The target is the bacterial HTH-type transcriptional regulator SarZ.

Target sequence: MERRNQPIGFMVKQINNVFEKDLNEKLRTIGITSSQCAVLDYLFHTSKDEVNQRDVERHLSLKNPTVTGILKRLDEKGFILCVPNAVDKRRKNIYLTEKAYDIQRRMETDRKKMDRNLTRGMKKKEIEALVKGLEKMLYNIAEP

Starting nanobody, numbered sequentially along the chain: EVQLVESGGGLVQAGGSLRLSCVASGITISDDRMAWYRQPPGNERDWVATIVEDSTALADSVKGRFTVSRDNAKNTLYLQMNSLEPEDTATYYCWDRKAKIWGQGTLVTVSS

In silico complex, binder last:
């Protein structure tokens, strides 16, 4: 029986396409865009006590009108609150609502399930070798 | 030691109003991010509202009918529910994000 040999890069692309399709389907179900998701992701993972619009602009390298539109949509959908700053009431701090935290928990659970399915049937040593190989591949291509 | 206790639930006819209270003890809630949730019979808890300082966000299903407020002197969070509908029937819970605690809940039953 002949084997099909595929380049490693093509196999990585095929796996990534499956992950992207799954992510896009989940975002569509939740009713948010990929850019809105990126802003929420920043808010979930930032260590800053108070986040304002300028912080979002800098982190995502986006211009003010673009971020303003994204924040307006997230606010309308109930994912964030804009709260006047205690020191300067003209500034507004951005907070996640519990709606956003609930969705993050569900997505994290789904991500973990997908990751387990990805390596189903692999032994622990096989997974460790795969991880090391992927890390080296990332290192090799990070210096174009 | 640290508790949230909801009260004010009961039986009410459709179109009526109720005011729920969530009294905190063992913590001060004045700056906390807090929320109301509800759990309809046989279903999972659904988010109802979030409050941070004086700013509030409400679920679409209750916008225009429910209001969230806080009395820092009484260490109490409120949910004012107007124009109640049978689908609002649920056990209502308050949640404090900082302390990561729930209250025990108060049952609201809306009859047609």
């Amino acid at each position: 029986m002949e084997r099909r040999n595929q380049p490693i890069g093509f196999m990585v692309k095929q796996i990534n396409n499956v992950f992207e399709k799954d992510l896009n389907e989940k975002l569509r179900t939740i009713g948010i865009t990929s850019s809105q998701c990126a802003v929420l992701d920043y808010l979930f993972h930032t260590s800053k006590d108070e986040v304002n619009q300028r912080d979002v602009e800098r982190h995502l390298s986006l211009k003010n009108p673009t971020v303003t539109g994204i924040l307006k949509r997230l606010d309308e959908k109930g994912f964030i609150l804009c709260v006047p700053n205690a020191v300067d009431k003209r500034r507004k701090n951005i907070y996640l609502t519990e709606k956003a935290y609930d969705i993050q928990r569900r997505m994290e659970t789904d991500r973990k399930k997908m990751d387990r399915n990805l390596t189903r049937g692999m032994k622990k040593k096989e997974i460790e070798a795969l991880v090391k190989g992927l890390e080296k591949m990332l290192y090799n291509i990070a210096e174009p | 030691e640290v508790q949230l206790v909801e009260s004010g639930g009961g039986l009410v006819q459709a179109g009526g109003s109720l005011r729920l209270s969530c009294v905190a003890s063992g913590i001060t809630i004045s700056d906390d991010r807090m929320a109301w949730y509800r759990q309809p019979p046989g279903n999972e808890r659904d988010w109802v509202a979030t409050i941070v300082e004086d700013s509030t966000a409400l679920a679409d299903s209750v916008k225009g009918r429910f209001t969230v407020s806080r009395d820092n002197a009484k260490n109490t969070l409120y949910l004012q529910m107007n124009s109640l509908e049978p689908e609002d029937t649920a056990t209502y819970y308050c949640w404090d994000r900082k302390a990561k605690i729930w209250g025990q809940g108060t049952l609201v039953t809306v009859s047609s």

All structures and outcomes here are computed predictions, with no experiment to confirm them.

## Round 1: S55V

The binder's S55, in CDR2, grazes target L81, C82, V83 and P84. Does S55V damage predicted binding?

It does, severely. No reliable binding pose emerges, perhaps because valine's branching near the backbone suits this loop poorly.

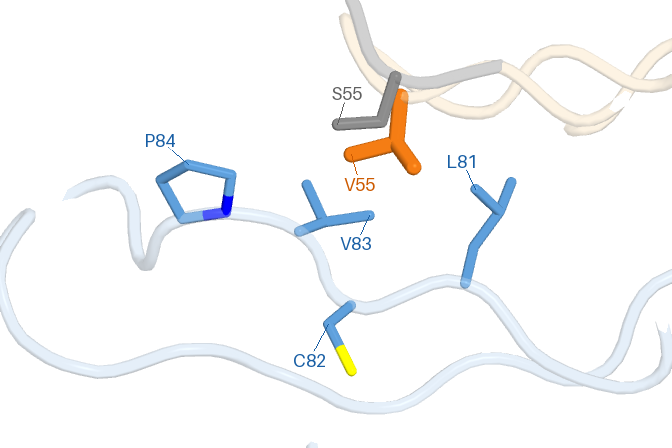
S55V is overlaid on the parent's pose, with the old side chain gray, the new one orange and target L81, C82, V83 and P84 blue. Throughout, dashed lines are the polar contacts of just the one model drawn; the discussion ignores those that don't recur across predictions.

## Round 2: T50P

T50, in CDR2, rests against target T97 and hydrogen-bonds to the backbone and side chain of target E98. Is T50P predicted to improve on the parent sequence?

No, it is a large step backward, with no dependable pose. Proline lacks the hydroxyl those bonds probably need and may distort the backbone.

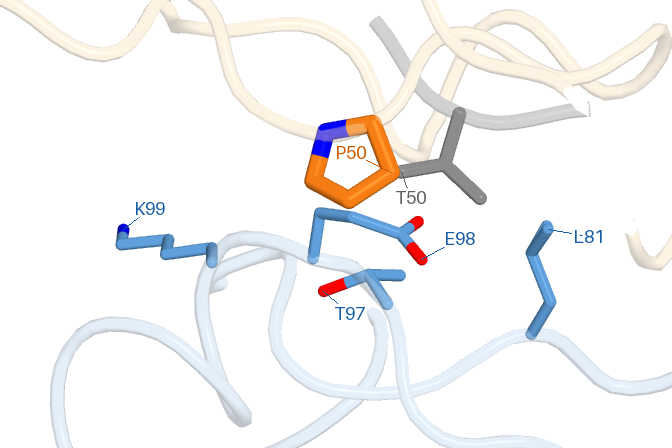
T50P is overlaid on the parent's pose beside target T97, E98 and K99.

## Round 3: T50F

Does T50F, replacing that same partner of target T97 and E98, loosen the binder's hold?

Yes, the predicted hold is much weaker, and the pose uncertain. Phenylalanine also lacks a hydroxyl and may be too bulky here.

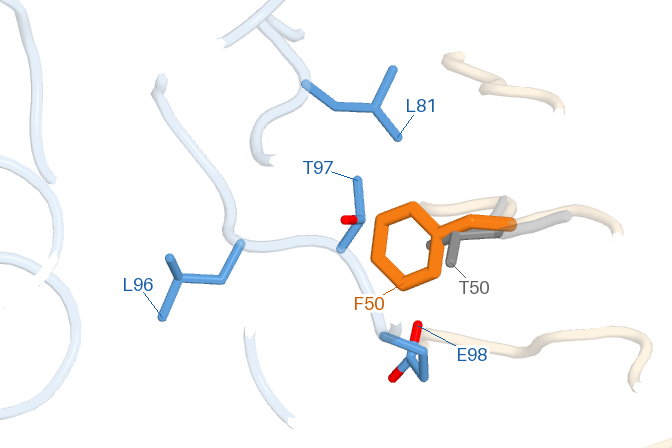
T50F is overlaid on the parent's pose beside target L96, T97 and E98.

## Round 4: S55Y

The binder's S55 only skims the target strand from L81 to P84. Does S55Y harm binding?

It doesn't; predicted binding improves, and this becomes the parent sequence. Y55 packs against target V83 and P84, while binder E53 loses its contact with V83. The ring probably covers nonpolar surface that serine cannot.

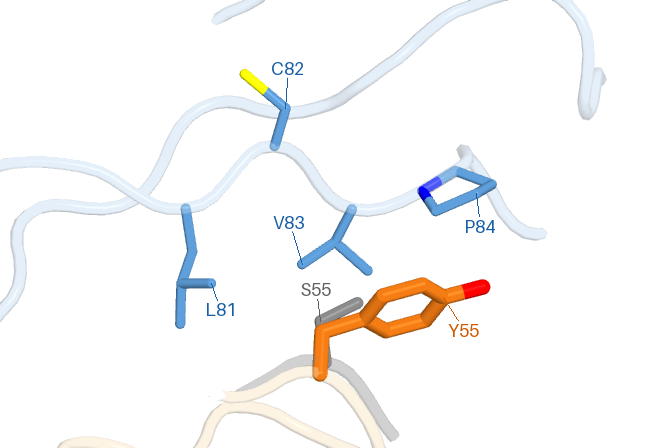
S55Y is shown with target L81, C82, V83 and P84.

## Round 5: R33Q

R33, in CDR1, lies against target Y95 and hydrogen-bonds to target Y101 and the L96 backbone. Is R33Q expected to be an improvement?

No, it is a major setback, leaving no trustworthy pose. In this sequence, the shorter, neutral glutamine apparently cannot stand in for arginine.

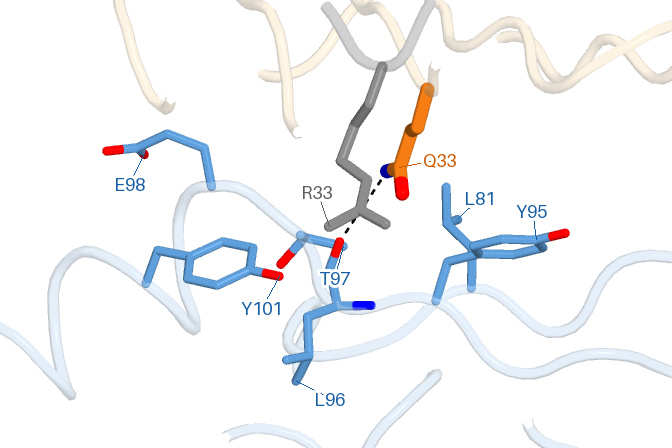
R33Q is shown with target Y95, L96, E98 and Y101.

## Round 6: Y55F and R97L

The binder's Y55 covers target V83 and P84. Its R97, in CDR3, forms a salt bridge with target E98, touches target Y101 and sits near the target's like-charged R105. Do Y55F and R97L together reduce the hold?

Yes, the modelled hold drops sharply, with no convincing pose. Losing the salt bridge is a plausible cause, but the two replacements cannot be judged separately.

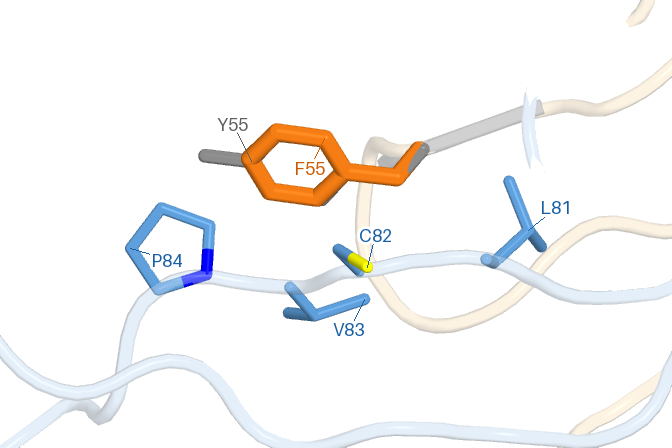
Y55F is shown with target L81, C82, V83 and P84.

## Round 7: T56E

T56, in CDR2, just brushes target L81. Does T56E impair binding?

It doesn't; predicted binding is about the same, and the parent sequence stays. E56 also scarcely reaches L81, so its charge probably matters little.

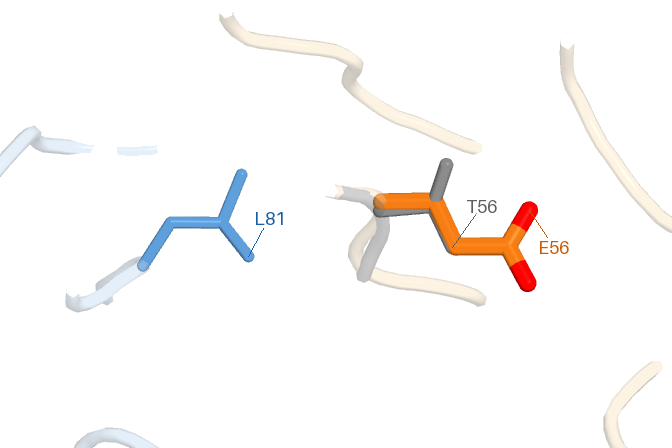
T56E is shown beside target L81.

## Round 8: R33E

The binder's R33 contacts target Y95, L96 and Y101. Is R33E predicted to do better than the parent sequence?

No, it does far worse and cannot be placed reliably. A negative charge here may repel target E98.

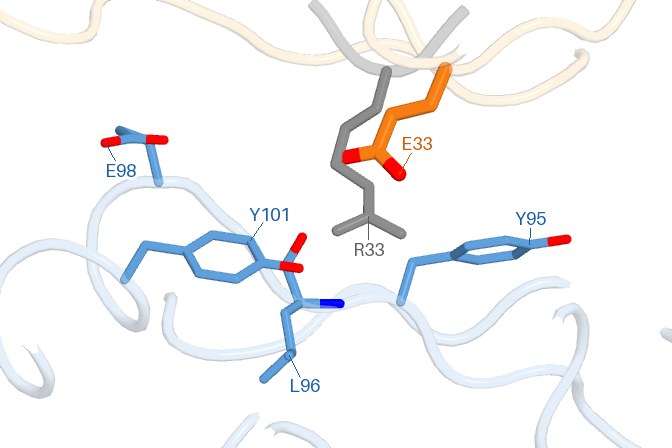
R33E is shown with target Y95, L96, E98 and Y101.

## Round 9: T56F

The binder's T56 makes only glancing contact with target L81. Does T56F weaken the hold?

No, the predicted hold becomes firmer, and F56 is carried forward. It still hardly meets L81, but binder Y55 now packs against that leucine while binder A57 no longer does. The benefit may be indirect, through a shift in the loop.

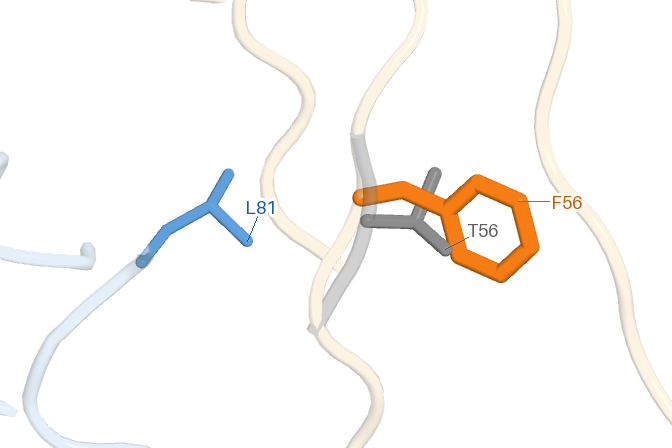
T56F is shown beside target L81.

## Round 10: A35S and F56P

A35, in CDR1, sits against target E98, and binder F56 grazes target L81. Do A35S and F56P together damage binding?

They do; predicted binding suffers greatly, and no clear pose remains. Proline may bend CDR2, or serine may disturb the fit around E98; either could be responsible.

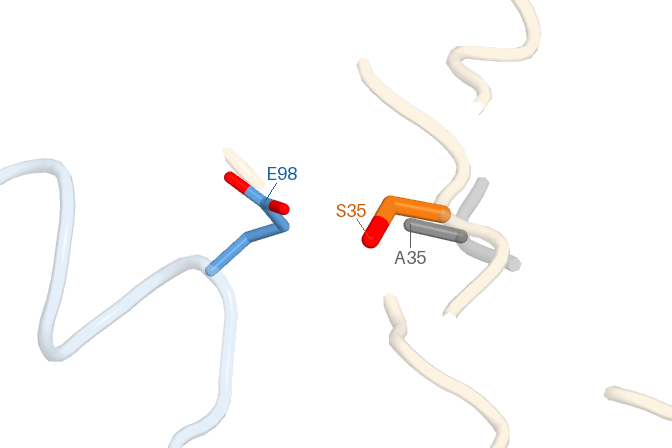
A35S is shown beside target E98.

## Round 11: R97Y

The binder's R97 pairs its charge with target E98 and leans on target Y101. Is R97Y a predicted improvement?

No, it is a long step backward. Y97 makes no lasting target contact, binder A35 leaves E98, and binder Y37 loses its packing and hydrogen bond with target D102. A new salt bridge from binder D60 to target K99 does not compensate. The bulky ring probably displaces this side of the interface.

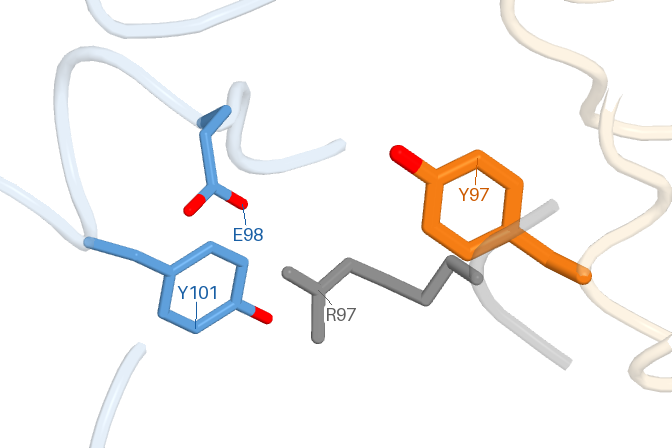
R97Y is shown with target E98 and Y101.

## Round 12: W95N

W95, in CDR3, presses against target E98. Does W95N reduce the binder's grip?

Yes, the computed grip is far weaker, with no credible pose. Small, polar asparagine probably cannot supply tryptophan's broad packing surface.

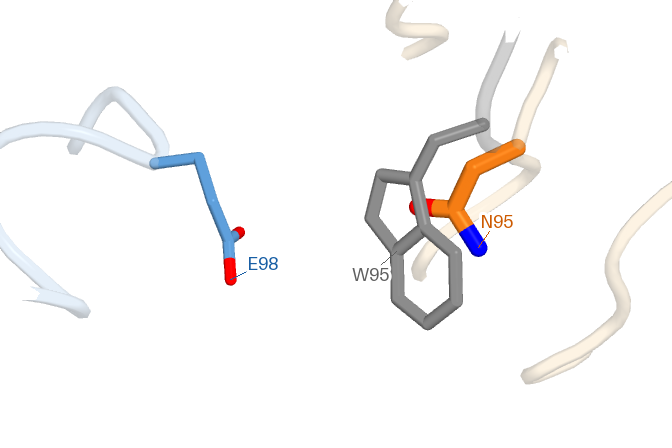
W95N is shown beside target E98.

## Round 13: R33Q and A99R

The binder's R33 touches target Y95 and hydrogen-bonds to the target's L96 backbone, while A99, in CDR3, has no consistent target contact. Do R33Q and A99R together hurt binding?

They don't; predicted binding improves, and both join the parent sequence. Q33 gives up Y95, keeps the L96 bond, and adds packing and a hydrogen bond with target E98. R99 makes no consistent contact either.

R33Q alone fares badly in round 5, so its effect seems to depend on R99, F56 or both. The contacts do not explain why.

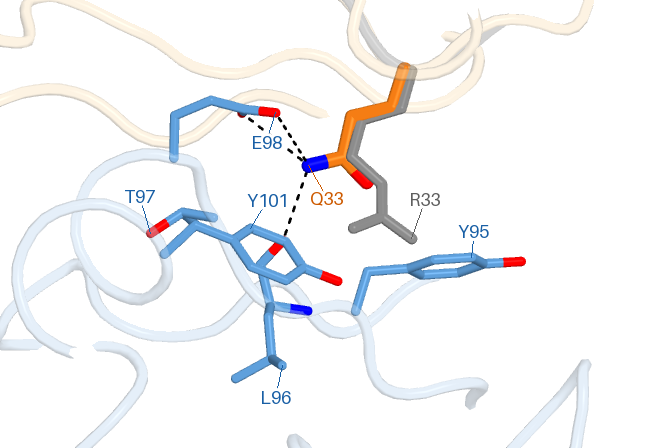
R33Q is shown with target Y95, L96, E98 and Y101.

## Round 14: R97H

The binder's R97 still forms its salt bridge with target E98 and touches target Y101. Is R97H predicted to surpass the parent sequence?

No, they are roughly equal, and R97 stays. H97 hydrogen-bonds to E98 and packs against Y101, suggesting that a hydrogen bond can substitute for the salt bridge.

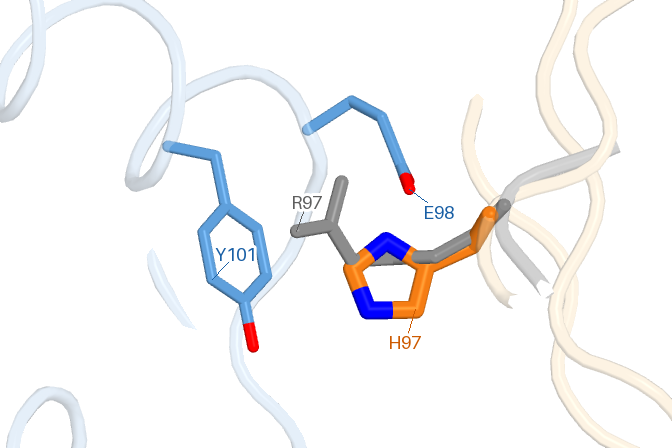
R97H is shown with target E98 and Y101.

## Round 15: Q33L

The binder's Q33 hydrogen-bonds to the target's L96 backbone and to E98, against which it also packs. Does Q33L loosen the hold?

Yes, the predicted hold is greatly reduced, and the pose becomes unreliable. The likely reason is that leucine's side chain can make neither bond.

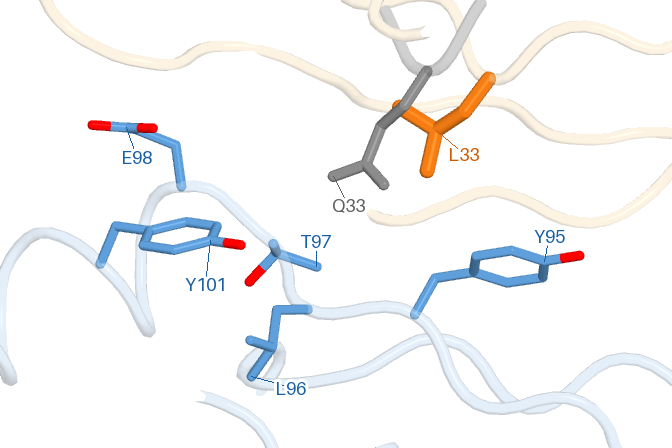
Q33L is shown with target Y95, L96, E98 and Y101.

## What does SarZ want from a binder?

The best design comes from round 13 and carries R33Q, S55Y, T56F and A99R. It is predicted to bind far better than the starting nanobody, with moderate confidence in the modelled interface.

Final sequence: EVQLVESGGGLVQAGGSLRLSCVASGITISDDQMAWYRQPPGNERDWVATIVEDYFALADSVKGRFTVSRDNAKNTLYLQMNSLEPEDTATYYCWDRKRKIWGQGTLVTVSS

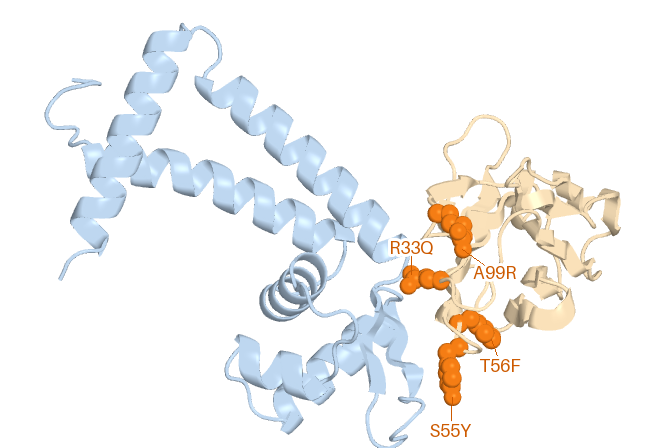
The final complex shows the target in pale blue and the binder in pale orange, with side chains that differ from the start as orange spheres.

The predictions favor surrounding target E98 with hydrogen bonds from binder Q33 and T50, packing from A35, Y37, W47 and W95, and a polar partner, arginine or histidine, at binder position 97. Framework Y37 also hydrogen-bonds to target D102. Binder position 33 suits a donor to the target's L96 backbone: arginine, or glutamine in the company of F56 and R99.

Along the target's L81, V83 and P84, the predictions favor nonpolar cover from binder V52 and Y55, with F56 alongside. They disfavor binder variants with valine at 55, proline or phenylalanine at 50, glutamate or leucine at 33, asparagine at 95 or tyrosine at 97, as well as the pairs Y55F with R97L and A35S with F56P.